The target is major sperm protein from Strongyloidea nematodes, possibly just one domain of it. Its site is a patch of strands and loops with one helical residue, and the binder is a helical minibinder of 66 residues.

Target sequence: MSSIPPGDINTQPNAKIVFNAPYDDKHTYHIKIINASGRRIGWAIKTTNMKRLGVDPACGVLDPKEATLMAVSCDTFEYGREDTNNDRITVEWCNTPEGAAKQFRREWFQGDGMVRRKNLPIEYNP

Starting design: MSPEQRRQYEAFMRRQVKNLKRGAREGELPEVFQEGLHDLSAEIPDAGLRAFILEQLMAAYKRLAQ

Folding the sequences together gives this model.
Amino acid sequence: MSSIPPGDINTQPNAKIVFNAPYDDKHTYHIKIINASGRRIGWAIKTTNMKRLGVDPACGVLDPKEATLMAVSCDTFEYGREDTNNDRITVEWCNTPEGAAKQFRREWFQGDGMVRRKNLPIEYNP
Amino acid sequence: MSPEQRRQYEAFMRRQVKNLKRGAREGELPEVFQEGLHDLSAEIPDAGLRAFILEQLMAAYKRLAQ
């Protein structure tokens, strides 16, 4: 059971996250995360820059075909002076244990179950 | 912010700042911050309050990560 790989997710946007100048005010966009598989998943977010990039919610549980919206924010910064070339968010997800309540548990990612990952690079337009 | 939301905010932030300070002392600040984001997602249903708390958590993280 825990050795079964989780099925696919879809994200909207699918390929990247785009922020636009000017960067003198906080920017927030929403990303849709969709469980395209037939099993309940737990999901969680990592970012490359926890000082500049905020996410909310940062984790959750999605039944088959269920979707959620996640806010992704970018704090103010001086474009051109900070290194942004490798910024991304990563969606991690795994199948939830049989019989588990629909409540995110960090322990699901710490065991021997399979975790899948999808990167969404961040593009900062000038 | 309602008085109830203010109490919820204060209790949550007091706990998280204590955790973050411990994480900084123990060399686990990024991990403890990530756990705080998970706690926020699980414990605070109101999206407006979560957005406000997220800002405060990130500010605390920045100060401790210097």

Every structure and binding effect described here is computed, not measured. Each step mutates the template, the best design so far, and is compared with it.

We begin in the binder's helix 3. What does M58R do, putting a positive charge in place of methionine?

Result: It ranks far worse than the starting design. Met58 lies against the target's Gly54, and with arginine the complex cannot be modelled reliably, so no contacts explain the loss.

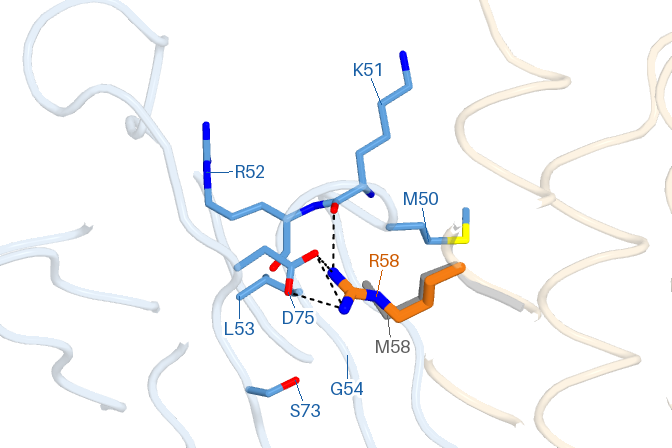
M58R near target Met50, Lys51, Gly54 and Asp75, with the old side chain gray, the new one orange and target residues blue. In every panel, a dashed line is a polar contact in that particular model; a bond that most other predictions lack is treated as absent in the text.

How does H38R fare, exchanging a ring in helix 2 for a long, charged chain?

Result: The mutation is expected to reduce affinity. His38 rests against target Cys59 and Phe104, while arginine keeps only Cys59. The binder's Gln34 and Lys62 also lose hydrogen bonds to the target backbone, suggesting a disturbance that spreads.

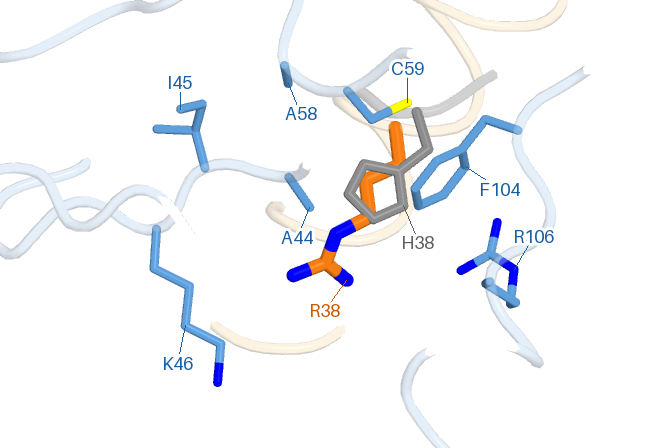
H38R with target Ala58, Cys59, Phe104 and Arg106.

What happens when A47M lengthens a small side chain in helix 3?

Result: The variant scores far below the template. Ala47 only grazes target Asp56, and methionine yields no trustworthy binding arrangement. Crowding is possible, but the contacts cannot confirm it.

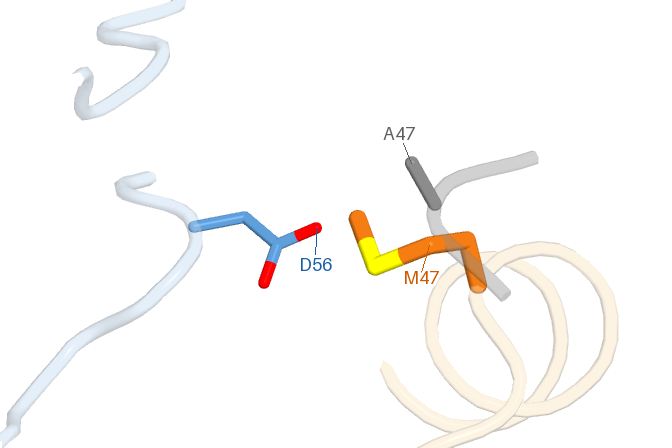
A47M beside target Asp56.

And Q34V, which swaps an amide in helix 2 for a branched hydrocarbon?

Result: It is predicted to weaken binding greatly. Gln34 hydrogen-bonds to the backbone of target Ile45, which a valine side chain cannot do. That may be the cause, though the variant's placement is too uncertain to tell.

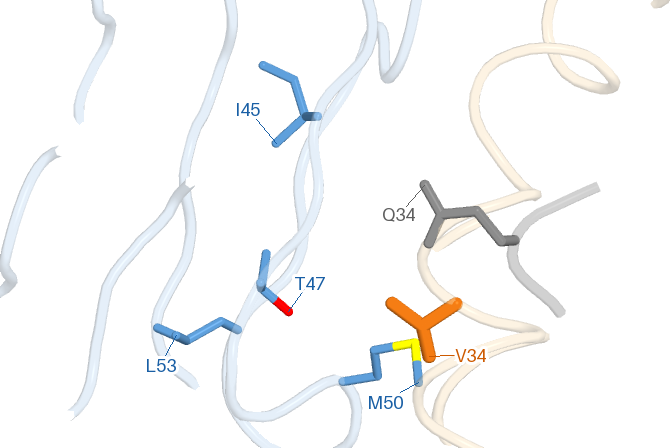
Q34V, overlaid on the template's pose, with target Ile45, Thr47 and Met50.

Next door, what comes of reversing a charge with E35K?

Result: This ranks far worse. Glu35 lies against target Arg106, and the lysine variant finds no dependable pose. Bringing a positive charge toward that arginine is plausibly unfavorable.

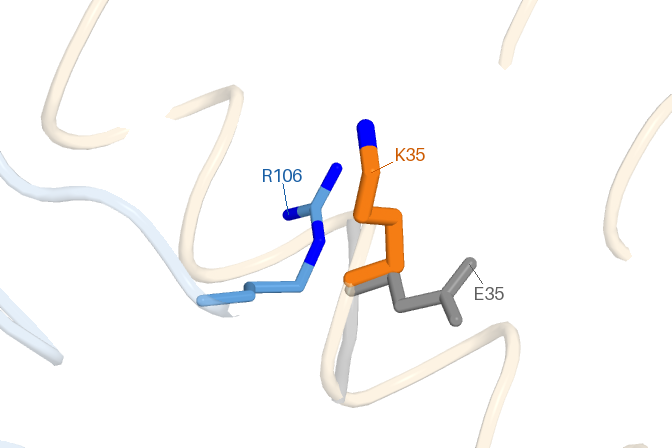
E35K, overlaid on the template's pose, with target Arg106.

What does P30E do in helix 2?

Result: It is expected to enhance affinity, and it becomes the template. Pro30 just brushes target Met50, whereas glutamate settles against it. No salt bridge appears at this position, so the gain may come from the longer side chain's reach or from removing a proline from the helix.

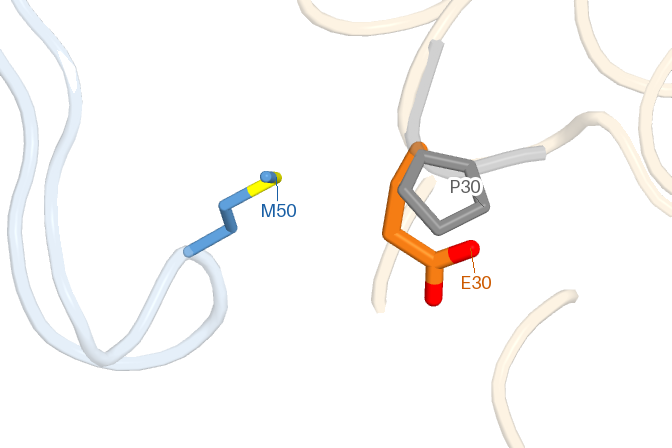
P30E beside target Met50.

How do F33S, H38W and Y61F fare together?

Result: The combination scores far below the template. Binder Ser33 still meets target Met50, but with much less hydrophobic surface than phenylalanine. Trp38 gives up target Phe104, reaches Ala44 and Lys46, and hydrogen-bonds to the Ile45 backbone. Phe61 keeps tyrosine's partners, while the binder's Glu30 leaves Met50. Thinner cover over Met50 is a possible cause, but no mutation is isolated.

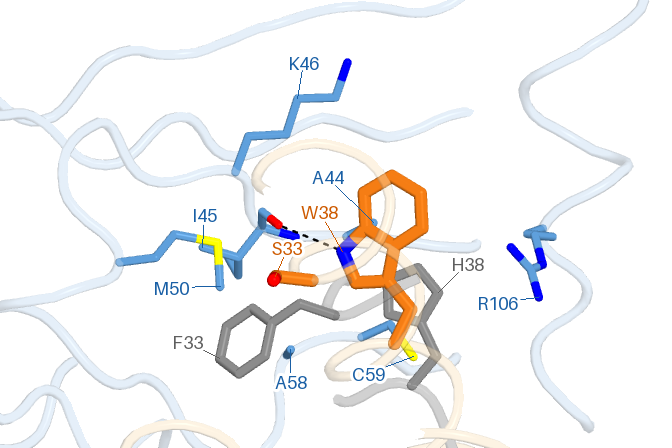
H38W and F33S with target Ala44, Ile45, Lys46, Met50 and Cys59.

What about a wholly hydrophobic set, F33L, L54F and A65M?

Result: Predicted binding weakens sharply. Binder Leu33 stays on target Met50, but Phe54 loses leucine's contact with target Gly54, and Met65 finds no lasting partner. The salt bridge from binder Glu55 to target Lys26 also goes. The added bulk apparently buys no interface.

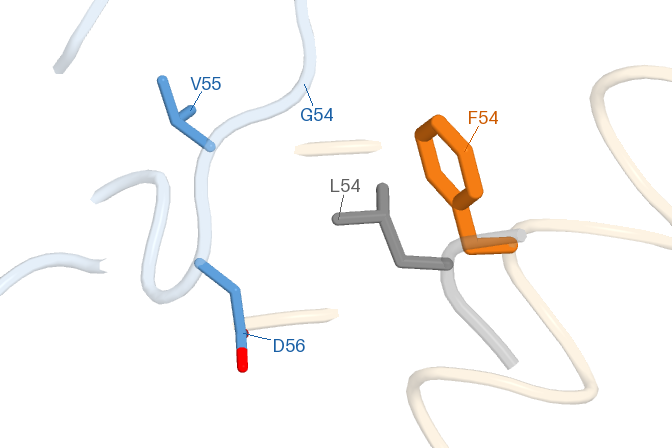
L54F with target Gly54, Val55 and Asp56.

Suppose we change only a side chain's shape, with L54I?

Result: The variant ranks far worse. The binder's residue 54 shifts from target Gly54 to Asp56, its Met58 loses Gly54 too, and its Gln34 loses the bond to target Ile45. Since the two side chains are isomers, leucine's particular shape seems to matter against this strand.

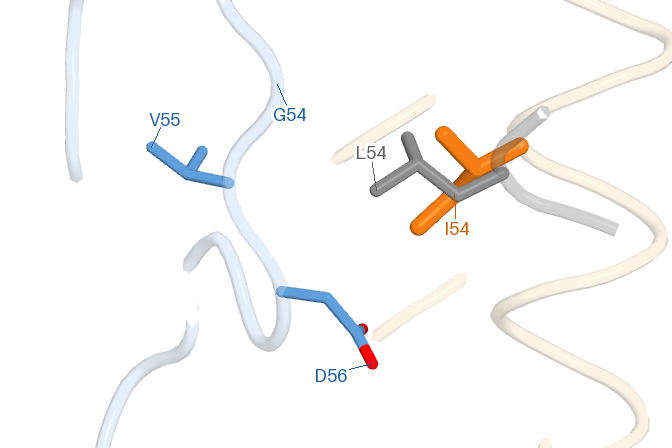
L54I with target Gly54, Val55 and Asp56.

What follows when D39N turns an acid in helix 2 into its amide?

Result: It is expected to reduce affinity greatly. Asp39 forms a salt bridge with target Arg106, which asparagine hardly reaches. With size nearly unchanged, the missing charge is the likely reason.

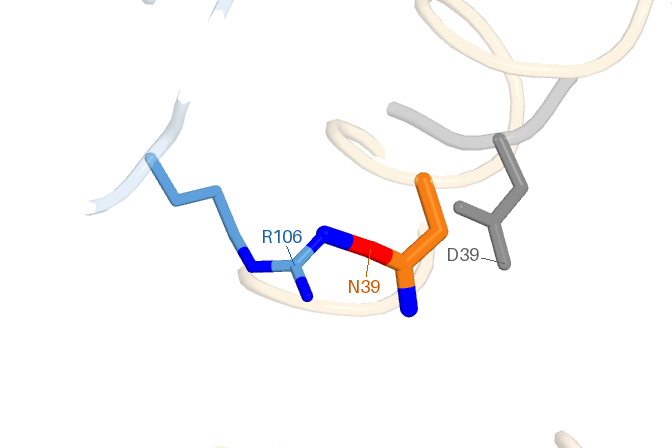
D39N beside target Arg106.

How does H38W do by itself?

Result: It scores below the template. Tryptophan keeps target Ala58 and Cys59 and adds Ala44 and Arg106, but lets go of Phe104. The binder's Glu35 trades a backbone hydrogen bond to Arg106 for a salt bridge. In this setting, the wider reach seems not to repay what is lost.

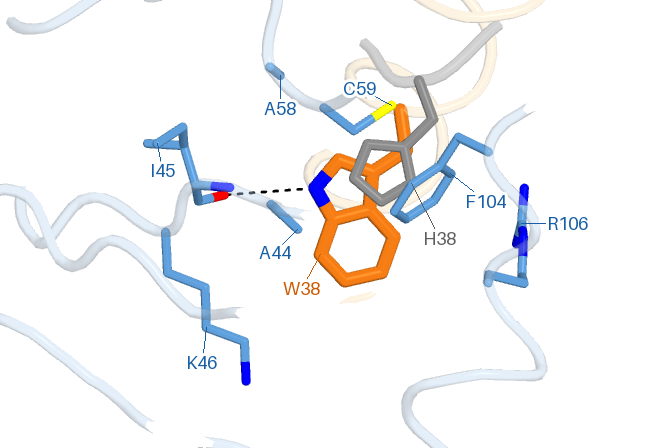
H38W with target Ala44, Ala58, Cys59, Phe104 and Arg106.

What happens when H38W, M58R and Y61F are combined?

Result: Together they are predicted to strengthen binding, and all three pass into the template. Trp38 spreads over target Ala44, Lys46, Ala58, Cys59 and Arg106 and hydrogen-bonds to the Ile45 backbone. Where methionine merely lay on target Gly54, Arg58 hydrogen-bonds to the backbone of Met50, Lys51 and Leu53 and forms a salt bridge with Asp75, despite the nearby positive Lys26. Phe61 remains on target Met50 and Lys51.

H38W and M58R each ranked worse alone, the latter before P30E arrived, and Y61F has not been tried alone. The mutations probably depend on their setting, and the credit belongs to the group.

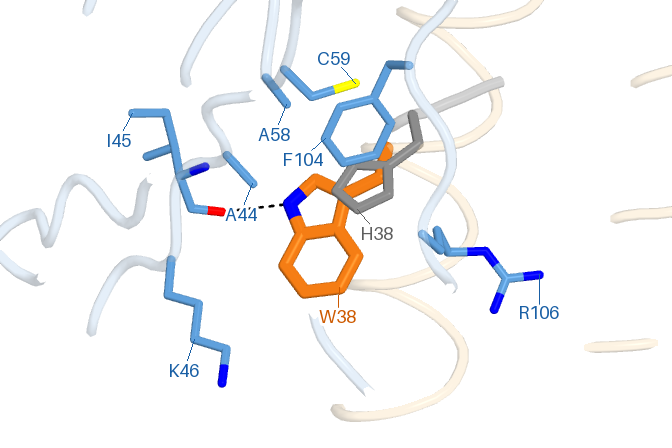
H38W with target Ala44, Ile45, Lys46, Ala58, Cys59 and Arg106.

What does F61E do, replacing a ring in helix 3 with an acid?

Result: It ranks worse. Glutamate gains a salt bridge with target Lys51 but abandons the ring's nonpolar contact with Met50 and Lys51, and binder Glu55 loses its bridge to target Lys26. Aromatic cover appears to be worth more here than a charge pair.

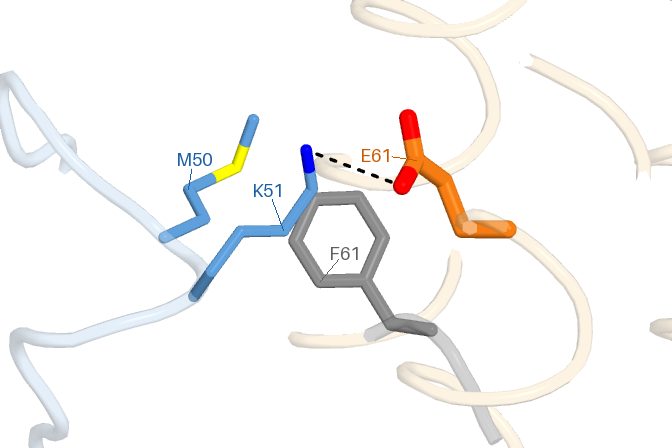
F61E with target Met50 and Lys51.

How does the set L37H, K62E and A65V compare?

Result: It is expected to reduce affinity. Binder His37 adds a hydrogen bond to the backbone of target Val55, while Val65 makes no stable contact. Glu62 stays against target Lys51 but forfeits lysine's salt bridge with Asp75. That charge reversal may outweigh the new bond, though it is not tested separately.

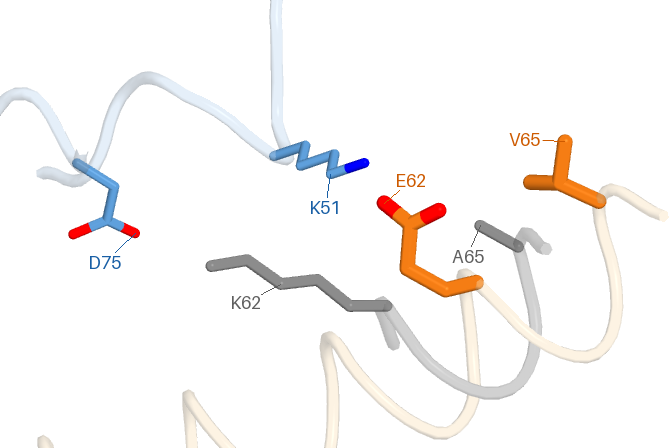
K62E and A65V with target Lys51 and Asp75.

What comes of A42R, L54M and R58V?

Result: The design scores far below the template. Binder Arg42 touches target Gln103 and Phe104 but lacks alanine's backbone hydrogen bond to Gln103. Met54 leaves target Asp56 and only skims Val55. Val58, short and nonpolar, loses arginine's backbone bonds and its bridge to target Asp75, which is plausibly a major part of the cost.

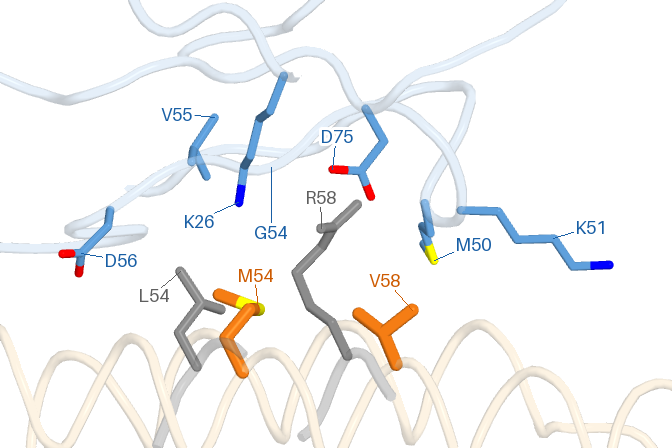
R58V and L54M with target Lys26, Met50, Lys51, Asp56 and Asp75.

And E30I, E35M and L54Q, which remove two acids and add an amide?

Result: They are predicted to weaken binding. Binder Ile30 scarcely reaches target Met50, and Met35 lies against Arg106 without a salt bridge. Gln54 exchanges contact with target Asp56 for a hydrogen bond to the Val55 backbone, while the binder's Arg58 loses its bridge to Asp75. The new bond apparently does not cover these losses.

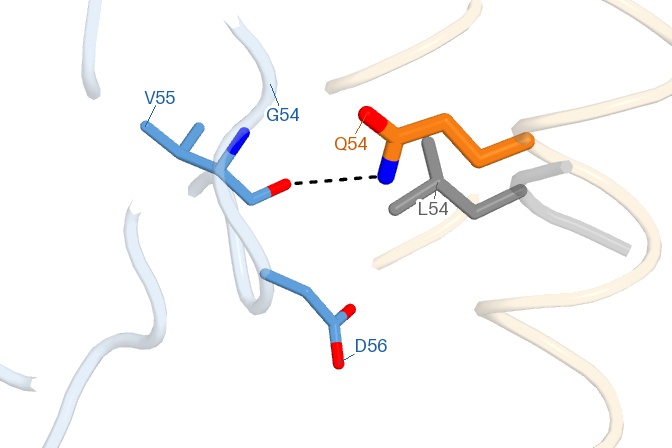
L54Q with target Gly54, Val55 and Asp56.

What does a modest enlargement in helix 2, A42T, do?

Result: It ranks worse. Ala42 sits against target Phe104 and bonds through its backbone to Gln103, whereas threonine is only in faint contact with either. Binder Trp38 also loses its bond to target Ile45. A small side chain probably lets the helix come closer.

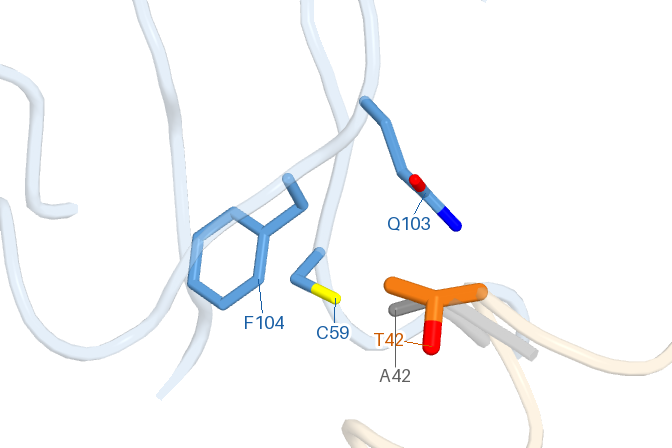
A42T with target Cys59, Gln103 and Phe104.

How do Q34Y, D39E and L54H fare?

Result: Expected affinity falls steeply. Binder Tyr34 hydrogen-bonds to target Thr47 in place of Ile45, Glu39 keeps the bridge to Arg106 but lies less snugly against it, and His54 moves from target Asp56 to Gly54. The binder's Ala42 loses Gln103 and Phe104. The larger side chains may displace helix 2, but the blame cannot be divided.

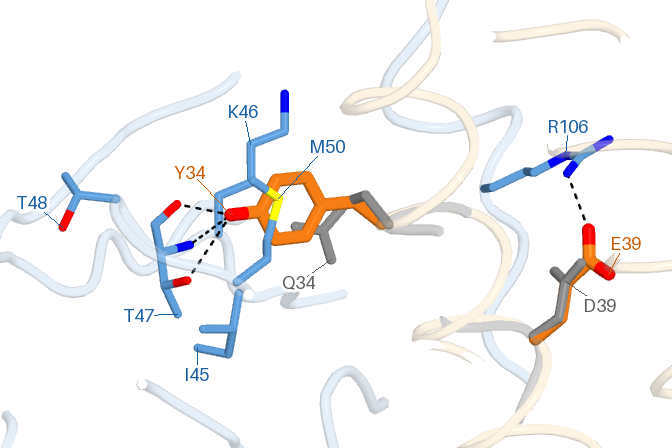
Q34Y and D39E with target Ile45, Lys46, Thr47, Met50 and Arg106.

What happens with E35A, R50E and L54N?

Result: The variant scores far below the template. Binder Ala35 cannot form a salt bridge with target Arg106, and Glu50 puts a negative charge beside target Asp56, where arginine had paired with it. Asn54 gains a hydrogen bond to the target's Val55 backbone, but binder Glu55 loses Lys26. Spoiled charge pairing is the likeliest reading.

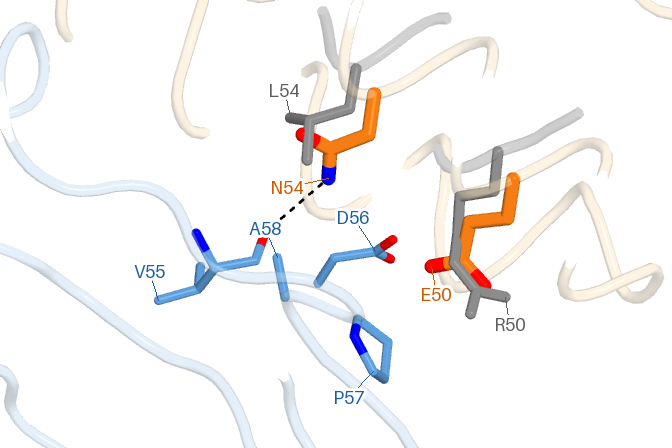
R50E and L54N with target Val55, Asp56, Pro57 and Ala58.

The best design overall carries P30E, H38W, M58R and Y61F. It ranks far better than the start, and its interface is predicted with confidence.

Final design: MSPEQRRQYEAFMRRQVKNLKRGAREGELEEVFQEGLWDLSAEIPDAGLRAFILEQLRAAFKRLAQ

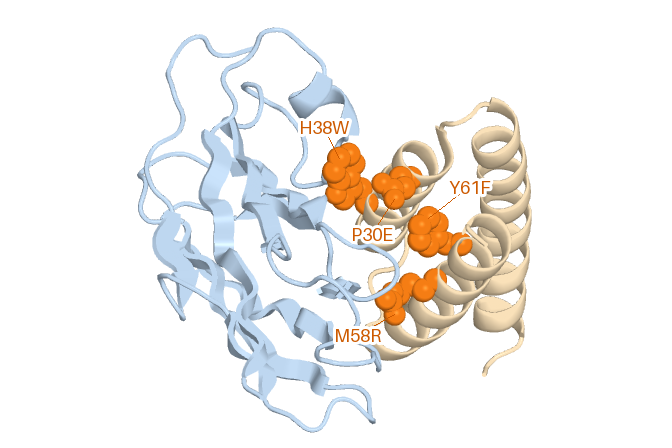
The final complex, with the target pale blue, the binder pale orange and the side chains that differ from the start as orange spheres.

So what does this target want from a binder? The predictions favor matched charges: Glu35 and Asp39 facing target Arg106, Arg50 facing Asp56, Glu55 facing Lys26, and Arg58 and Lys62 facing Asp75. The evidence is most direct at positions 35 and 39, which were mutated singly. Over target Met50, they favor binder Glu30 and aromatic rings at 33 and 61.

They also favor hydrogen bonds to the target's backbone, from Gln34 and Trp38 to Ile45, from Ser41 to Ala58, and from Arg58 to the stretch around Lys51. Trp38 and Arg58 are favored only as a set with Phe61. For close fit, the binder does best with leucine at 54 and alanine at 42 and 47.

The changes to avoid are neutralizing or reversing the paired charges, enlarging those alanines, and replacing Gln34 or Leu54. A new hydrogen bond or salt bridge is not enough, since several variants gain one and still rank worse.